Redesigning a minibinder against Alteromonas AhpD

The target is alkyl hydroperoxide reductase AhpD from Alteromonas.

Target sequence: MTNALTPNYLYQHYPNIPTSLTSLVSEHTSDALPSKLIHLVRLLASQINNCEFCQNMHIQEALKDGDTLQRIDALPTWKSCLLFTEQEKQALLWTKTLTLLHENNNIADEYKDTLEAFGEQRFMALTTVILQINSWNRIAKGLGF

Starting binder sequence: VDPDELLEKHREYFKELARTLREKLGFSDSDIAFGLSMIISDEFPGVDKEPIVRFVFSIVDEVERE

Computed backbone of the complex, before any changes:
């Protein structure tokens, strides 16, 4: 038996998973944040989790919405890169923190700084996007897609 | 084998699947693209992921315009 839990099987037999993940980031949530930022967040999380499918998807989404190959190529070194705004860097920091949760001793400081930078609505939208993409990374990578 | 030609033979099938995902399950265009990409990659394992993603975005764009 080669692979009993294919992507098609997931959508046919466990539709609550993709449906719930889809609904986690509502249109209101995604409208709270710039689309380019959402793509960078999803791309960085996918890079950290080594999800090739997710990386290819979010690179194409970023380019379609007008981001540049220069910024996309620089994303793994975002911290020292002048191509990203301070607000973008704060979101990327929060993305790294929640993706690598076991590796950070300064979560409280980053929570405070990110909440101050975005305000409650946009902070929760950002957090929700991070949760969603990490769950998709786990499905795609973990089930061998 | 040309991956674009191989995938193109199945365009109408995957357009119908995209319509089903949107109309019956309420998926956004991004979620349809993600789901189709996973399904196609599994069904055509010899095709690199980049041609698949390009093909899928073209399907989603076409179905959106309908």
């Amino acid at each position: 038996m080669t692979n009993a839990l294919t992507p098609n099987y997931l959508y046919q037999h466990y539709p609550n998973i993709p449906t719930s993940l889809t609904s986690l980031v509502s249109e209101h949530t995604s409208d709270a944040l710039p689309s380019k930022l959402i793509h960078l967040v999803r791309l960085l999380a996918s890079q950290i989790n080594n999800c090739e499918f997710c990386q290819n998807m979010h690179i194409q989404e970023a380019l379609k919405d007008g981001d540049t190959l220069q910024r996309i190529d620089a994303l793994p070194t975002w911290k020292s890169c002048l191509l990203f705004t301070e607000q973008e860097k704060q979101a990327l920091l929060w993305t790294k923190t929640l993706t690598l949760l076991h590796e950070n001793n300064n979560i409280a400081d980053e929570y405070k700084d990110t909440l101050e930078a975005f305000g409650e609505q946009r902070f929760m939208a950002l957090t929700t996007v991070i949760l969603q993409i990490n769950s998709w990374n786990r499905i795609a990578k973990g089930l061998g897609f | 084998v040309d991956p674009d030609e191989l995938l193109e033979k199945h365009r109408e099938y995957f357009k119908e699947l995209a319509r089903t995902l949107r109309e019956k399950l309420g998926f956004s265009d991004s979620d349809i693209a993600f789901g189709l990409s996973m399904i196609i990659s599994d069904e055509f394992p010899g095709v690199d992921k980049e041609p698949i993603v390009r093909f899928v975005f073209s399907i989603v764009d076409e179905v959106e315009r309908e």

All structures and binding effects here are computed estimates that experiments would have to confirm.

1. Q: Is aspartate in place of Ile39, in the binder's second helix, predicted to engage the target more strongly? A: No, less strongly. The replacement trades a hydrophobic side chain for a negative charge, but neither design docks reliably, so contacts cannot explain the decline. The starting design remains the template, the best design so far, on which each mutant is built.

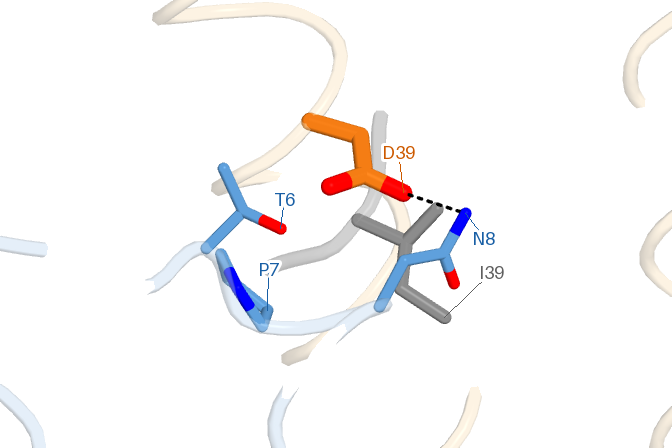
Aspartate (orange) in place of binder Ile39 (gray), with target Thr6, Pro7 and Asn8 in blue. The close-ups each come from a single predicted structure, whose polar contacts are dashed; the description keeps to bonds found in a majority of the models.

2. Q: Should serine in place of Phe34 (second helix) and aspartate in place of Lys49 (third helix) go into affinity maturation? A: Optional; predicted binding seems unaffected. The mutant does find a plausible position, with Asp49 hydrogen-bonding to target Asn56, though the small Ser34 only grazes target Phe53 and Met57. The template offers no dependable contacts for comparison, and it stays.

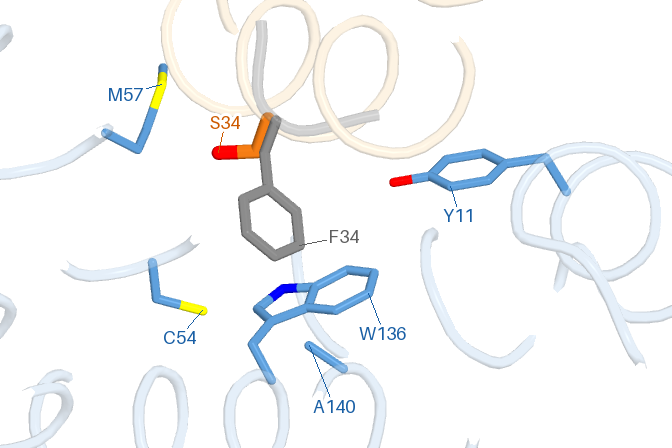
Serine in place of binder Phe34, with target Tyr11, Cys54, Met57, Trp136 and Ala140.

3. Q: Suppose someone swaps in histidine in place of Ser30, in the second helix. Is that a predicted upgrade for binding? A: Yes, an upgrade. Where the template has no settled binding mode, the mutant docks with His30 against target Arg42 and His58. The ring probably supplies reach and packing surface that serine lacks. This mutant becomes the template.

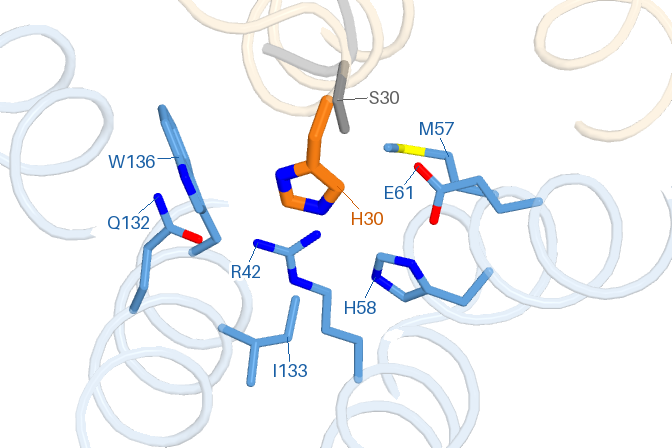
Histidine in place of binder Ser30, with target residues including Arg42, Met57 and His58.

4. Q: Might arginine in place of Gly26, tyrosine in place of Ile39 and methionine in place of Phe57 make a weaker binder in the model? A: Yes, a weaker one. In the template, the loop's Gly26 brushes target Thr22, Ile39 rests on target Pro7, and Phe57, in the third helix, covers target Met57, Gln60 and Glu61. The mutant no longer docks convincingly. Any of the replacements could be responsible, and none is kept.

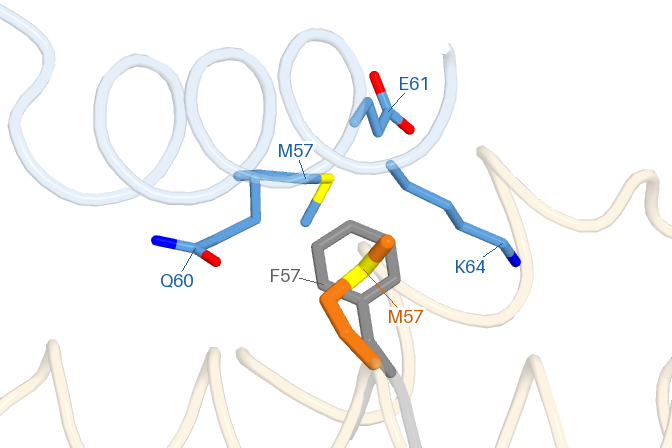
Methionine in place of binder Phe57, with target Met57, Gln60, Glu61 and Lys64.

5. Q: Do glutamate in place of Ser28, asparagine in place of Ser41 and valine in place of Asp42 compromise predicted binding? A: No, the mutant roughly matches the template. In the loop, Ser28's backbone hydrogen bond to target Thr22 gives way to a glutamate near the like-charged target Glu27. In the second helix, Asn41 stays on target Phe53, while Val42 keeps target Pro7 and trades Thr6 for Phe145. Binder Leu25, Phe34 and Met38 gain packing, but His30 loses its contacts and Asp31 its bond to Thr22. These effects may cancel, and the template stands.

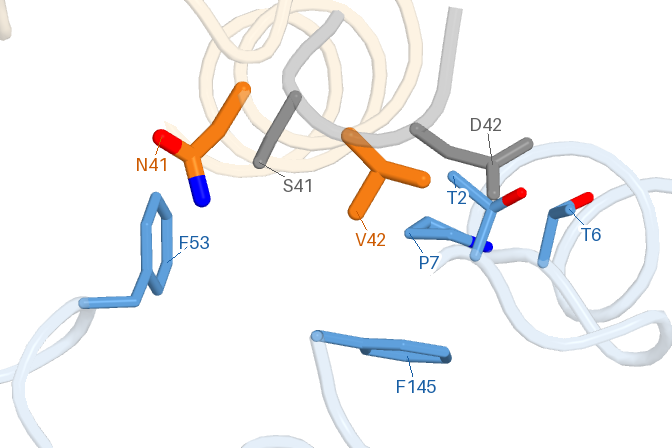
Valine in place of binder Asp42 and asparagine in place of Ser41, with target residues including Pro7, Phe53 and Phe145.

6. Q: Will alanine in place of Asp61, in the third helix, give stronger modelled engagement? A: No, about the same. Asp61 forms a salt bridge with target Lys64, whereas alanine makes no lasting contact. The bridge apparently contributes little, perhaps because water solvates the separated charges well. The template keeps Asp61.

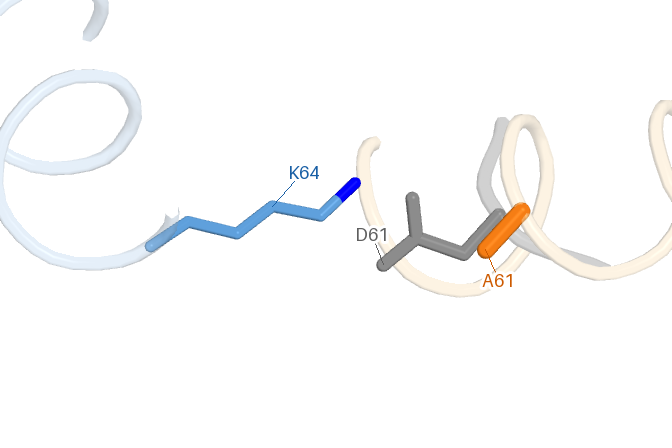
Alanine in place of binder Asp61, with target Lys64.

7. Q: Does tryptophan in place of Arg54, in the third helix, belong in a maturation round? A: It is optional; computed binding hardly moves. Arginine skims target Gln60 and tryptophan lies against it, but covering this polar side chain seems to earn little. The template is unchanged.

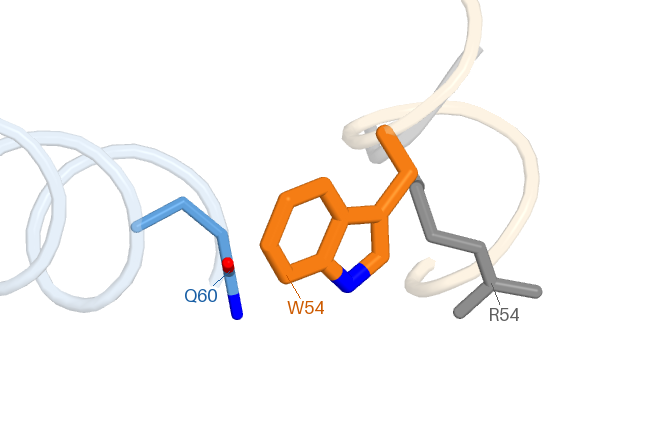
Tryptophan in place of binder Arg54, with target Gln60.

8. Q: Suppose tyrosine goes in place of Ile39, this time alone. Is that an upgrade for predicted binding? A: No, a downgrade. Isoleucine sits on target Pro7, while the tyrosine mutant has no trustworthy docked structure to reveal the cause. This replacement could by itself account for mutant 4's decline, although that does not clear the other two. Ile39 stays.

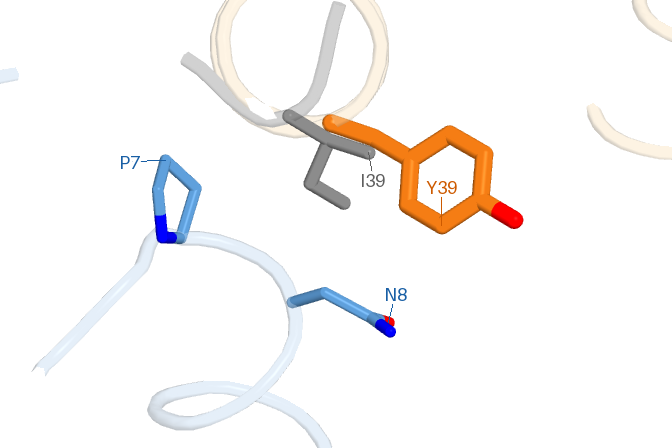
Tyrosine in place of binder Ile39, with target Pro7 and Asn8.

9. Q: I wonder, do histidine in place of Arg54 and isoleucine in place of Phe57 weaken predicted binding? A: Not weaker, just equivalent. His54 turns arginine's glancing contact with target Gln60 into packing and a hydrogen bond. Ile57 gives up phenylalanine's coverage of target Met57, Gln60 and Glu61, and only just reaches Gln60 and Lys64. One change may offset the other along the third helix. Neither is carried forward.

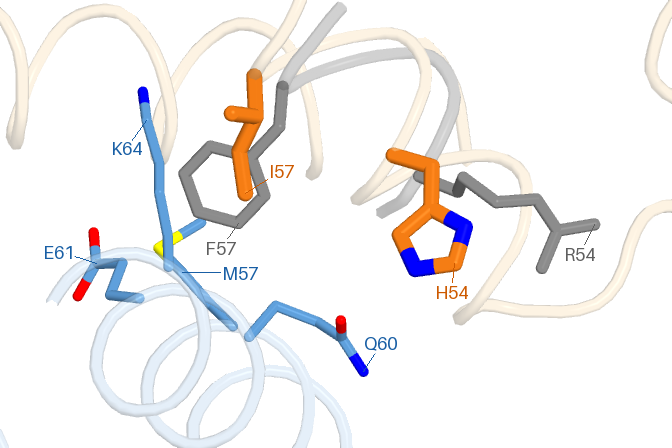
Isoleucine in place of binder Phe57 and histidine in place of Arg54, with target Met57, Gln60, Glu61 and Lys64.

10. Q: Do threonine in place of His30 and isoleucine in place of Met38 compromise modelled binding? A: Yes, severely. In the template's second helix, His30 meets target Arg42 and His58, and Met38 nestles among target Pro7, Tyr11, Trp136, Ala140 and Phe145. The mutant loses any reliable docking. Both new side chains are shorter and branch close to the backbone, so they may fit these sites poorly, but their effects cannot be separated. The template holds.

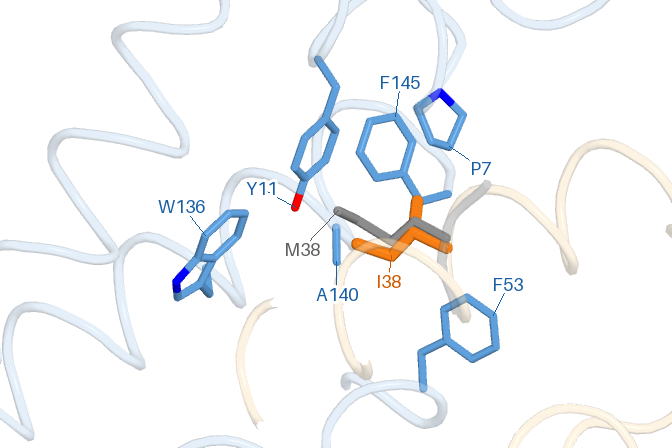
Isoleucine in place of binder Met38, with target Pro7, Tyr11, Phe53, Trp136, Ala140 and Phe145.

11. Q: Is leucine in place of Phe27, in the loop between the first two helices, expected to engage the target more strongly? A: Yes, more strongly. Both side chains contact target Tyr11, Pro18, Thr19 and Thr22, so the difference may lie with their neighbors. Binder Leu25 now packs against target Pro15 and Thr19, and Ser28 gains a hydrogen bond to Thr22, although Asp31 loses contact with target Gln132 and Trp136. The smaller hydrophobe plausibly lets the loop sit closer. Leu27 joins the template.

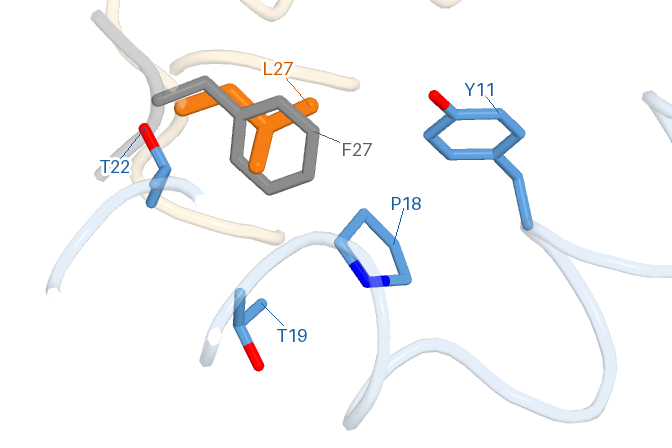
Leucine in place of binder Phe27, with target Tyr11, Pro18, Thr19 and Thr22.

12. Q: Should lysine in place of Leu25, in the first helix, go forward to maturation? A: No; it seems to undermine predicted binding. Leucine covers target Pro15 and Thr19, while lysine retains only Pro15. A slender, charged side chain is probably a poorer match for this uncharged patch. The template keeps Leu25.

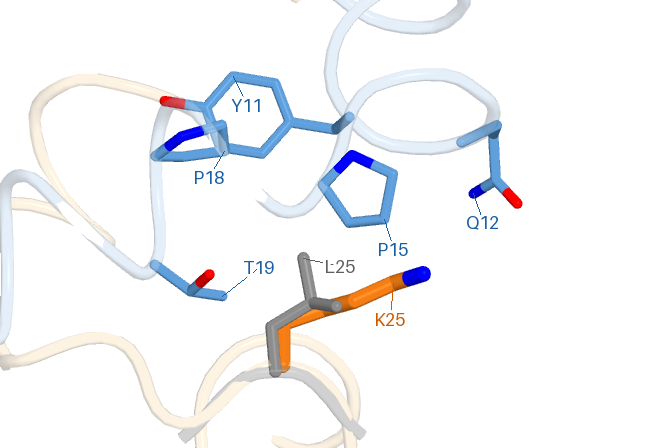
Lysine in place of binder Leu25, with target residues including Pro15 and Thr19.

13. Q: Suppose we put methionine in place of Phe34, lysine in place of Ser41 and leucine in place of Lys49. Is the model's verdict an upgrade? A: Yes, an upgrade. Met34 keeps target Met57 and Trp136 and exchanges Cys54 for Phe53. Leu49 stays on target Phe53, shifting from Glu52 to Asn56. Lys41 loses serine's contact with Phe53 and finds no stable partner, while binder His30 gains a hydrogen bond to target Arg42. Better hydrophobic packing around target Phe53 is a reasonable explanation, though no replacement can take sole credit. All three enter the template.

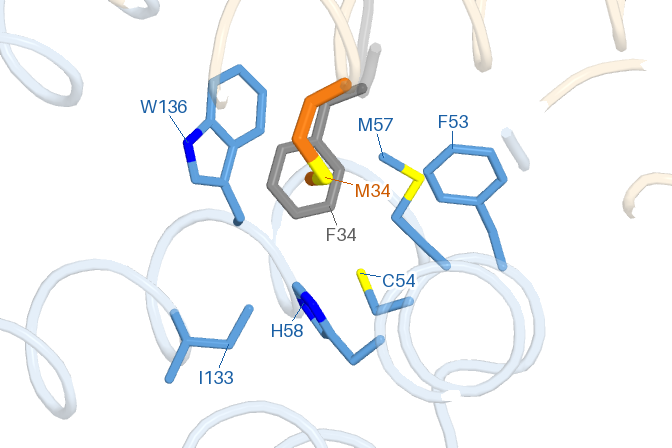
Methionine in place of binder Phe34, with target residues including Phe53, Cys54, Met57 and Trp136.

14. Q: Might glycine in place of Ser37 and histidine in place of Asp42, both in the second helix, make a weaker binder as modelled? A: Not weaker; stronger, in fact. Gly37 makes less contact with target Phe53 than serine does, and His42 lies on target Thr6 and Pro7 just as aspartate does, so local contacts explain little. Elsewhere, binder Asp31 regains its hydrogen bond to target Gln132 and its packing on Trp136, and Met38 picks up target Ala140, while His30 loses a hydrogen bond to target Glu61. The helix may be seating differently. The template takes both replacements.

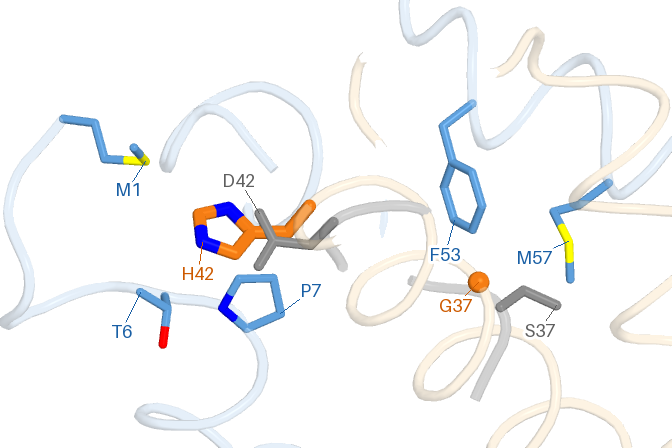
Histidine in place of binder Asp42 and glycine in place of Ser37, with target residues including Thr6, Pro7 and Phe53.

15. Q: Do threonine in place of Leu27, histidine in place of Ile39 and asparagine in place of Glu50 compromise predicted binding? A: Yes, they do. Thr27 leaves leucine's site among target Tyr11, Pro18, Thr19 and Thr22, and merely brushes target Glu27. Binder Ser28 and Asp31 lose hydrogen bonds to Thr22, even as Leu25 gains packing on Tyr11 and Thr22. His39 adds Tyr11 to isoleucine's contacts with target Pro7 and Asn8, and Asn50, in the third helix, drops a faint contact with target Asn56. Losing the loop's hydrophobic anchor is the likeliest cause, though it is not tested alone. The template is retained.

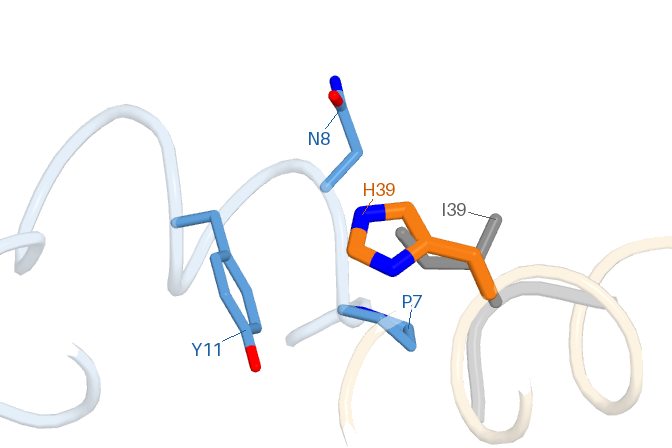
Histidine in place of binder Ile39, with target Pro7, Asn8 and Tyr11.

16. Q: Will phenylalanine in place of Ile39 bring stronger computed engagement? A: No, about as strong. The ring keeps target Pro7 and Asn8 and extends to Tyr11, and binder Asp31 gains a hydrogen bond to the backbone of target Thr22, all without clear benefit. Since an aromatic ring is tolerated, tyrosine's earlier decline may reflect its hydroxyl or the different template. Ile39 stays in the template.

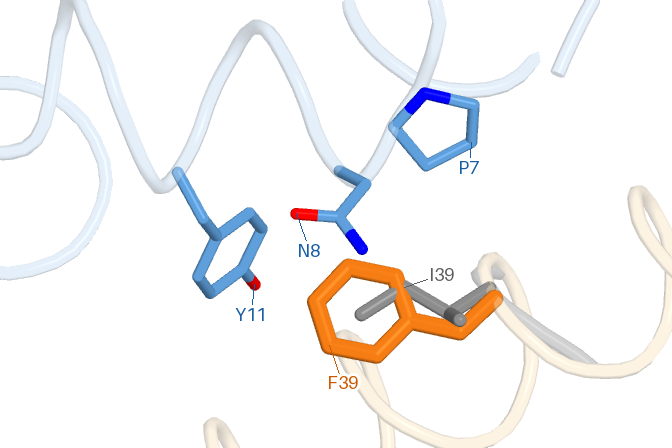
Phenylalanine in place of binder Ile39, with target Pro7, Asn8 and Tyr11.

17. Q: Should phenylalanine in place of Ile39, phenylalanine in place of Val53 and leucine in place of Phe57 go into maturation together? A: Yes; they seem to boost predicted binding. Phe39 again reaches target Tyr11. In the third helix, binder Phe53 keeps valine's contacts with target Asn56, Met57 and Gln60 and adds the target's own Phe53. Leu57 retains target Gln60 and Glu61, trading Met57 for Lys64. Binder His30 picks up target Met57 and Met34 picks up Cys54, while Met38 loses Ala140. Phe39 alone makes little difference, so the gain probably depends on the third-helix changes, perhaps through the new contact between aromatic rings. This mutant is the new template.

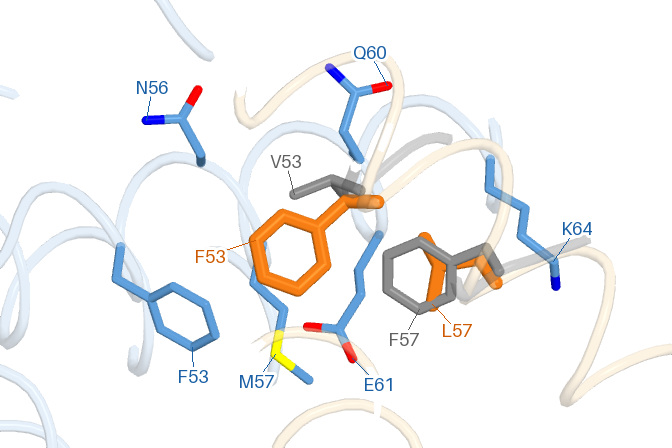
Phenylalanine in place of binder Val53 and leucine in place of Phe57, with target residues including Phe53, Met57, Gln60 and Lys64.

18. Q: Suppose someone swaps in glutamate in place of Asp4, lysine in place of Asp29 and lysine in place of Glu50, one in each helix. Is that a predicted upgrade? A: No, more of a wash. Binder positions 4 and 29 make no persistent target contact before or after, and position 50 only skims target Asn56 and Gln60 with either charge. These sites seem too peripheral to matter much, and the template stays.

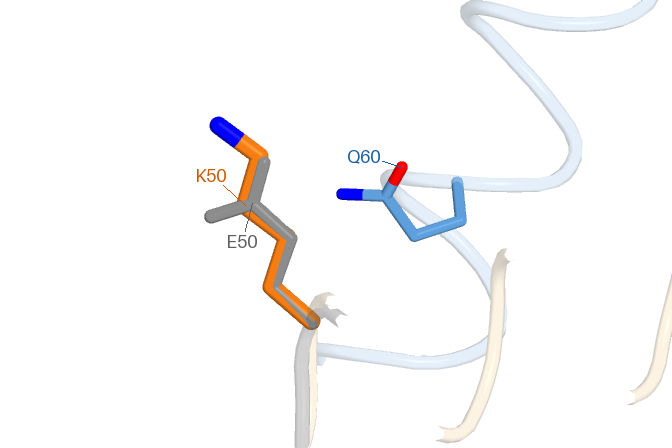
Lysine in place of binder Glu50, with target Gln60.

The best design overall is mutant 17, with a confidently modelled interface and far better predicted binding than the start. It carries Leu27, His30, Met34, Gly37, Phe39, Lys41, His42, Leu49, Phe53 and Leu57.

Final binder sequence: VDPDELLEKHREYFKELARTLREKLGLSDHDIAMGLGMFIKHEFPGVDLEPIFRFVLSIVDEVERE

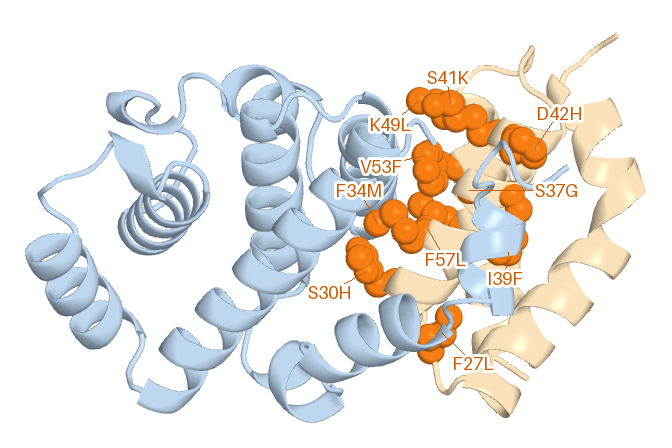
The final complex, with the target pale blue, the binder pale orange and side chains that differ from the start as orange spheres.

What does this target want? The predictions favor a largely hydrophobic second helix. Binder Met38 lies among target Pro7, Tyr11, Phe53, Trp136 and Phe145, and Met34 meets target Phe53, Cys54, Met57 and Trp136. Beside them, the models prefer histidine to serine at binder position 30, facing target Arg42, Met57 and His58. Binder Asp31, never replaced, supplies hydrogen bonds to target Tyr11, Thr22, Gln132 and Trp136. Binder position 39 accepts isoleucine or phenylalanine against target Pro7, with His42 alongside.

On one flank, the predictions favor leucines at binder positions 25 and 27, covering the target from Tyr11 to Thr22, with Ser28 hydrogen-bonding to Thr22. On the other, they favor binder Leu49, Phe53 and Leu57 along the target helix from Glu52 to Lys64, although these are tested only in combinations.

The models argue against lysine at binder position 25 and aspartate or tyrosine at 39. Combined mutants also advise caution over threonine at 27, and especially over threonine at 30 together with isoleucine at 38. The changes tried at binder positions 4, 29, 50, 54 and 61 show no predicted benefit, suggesting that snug packing at the center matters more than extra contacts or charges at the edge.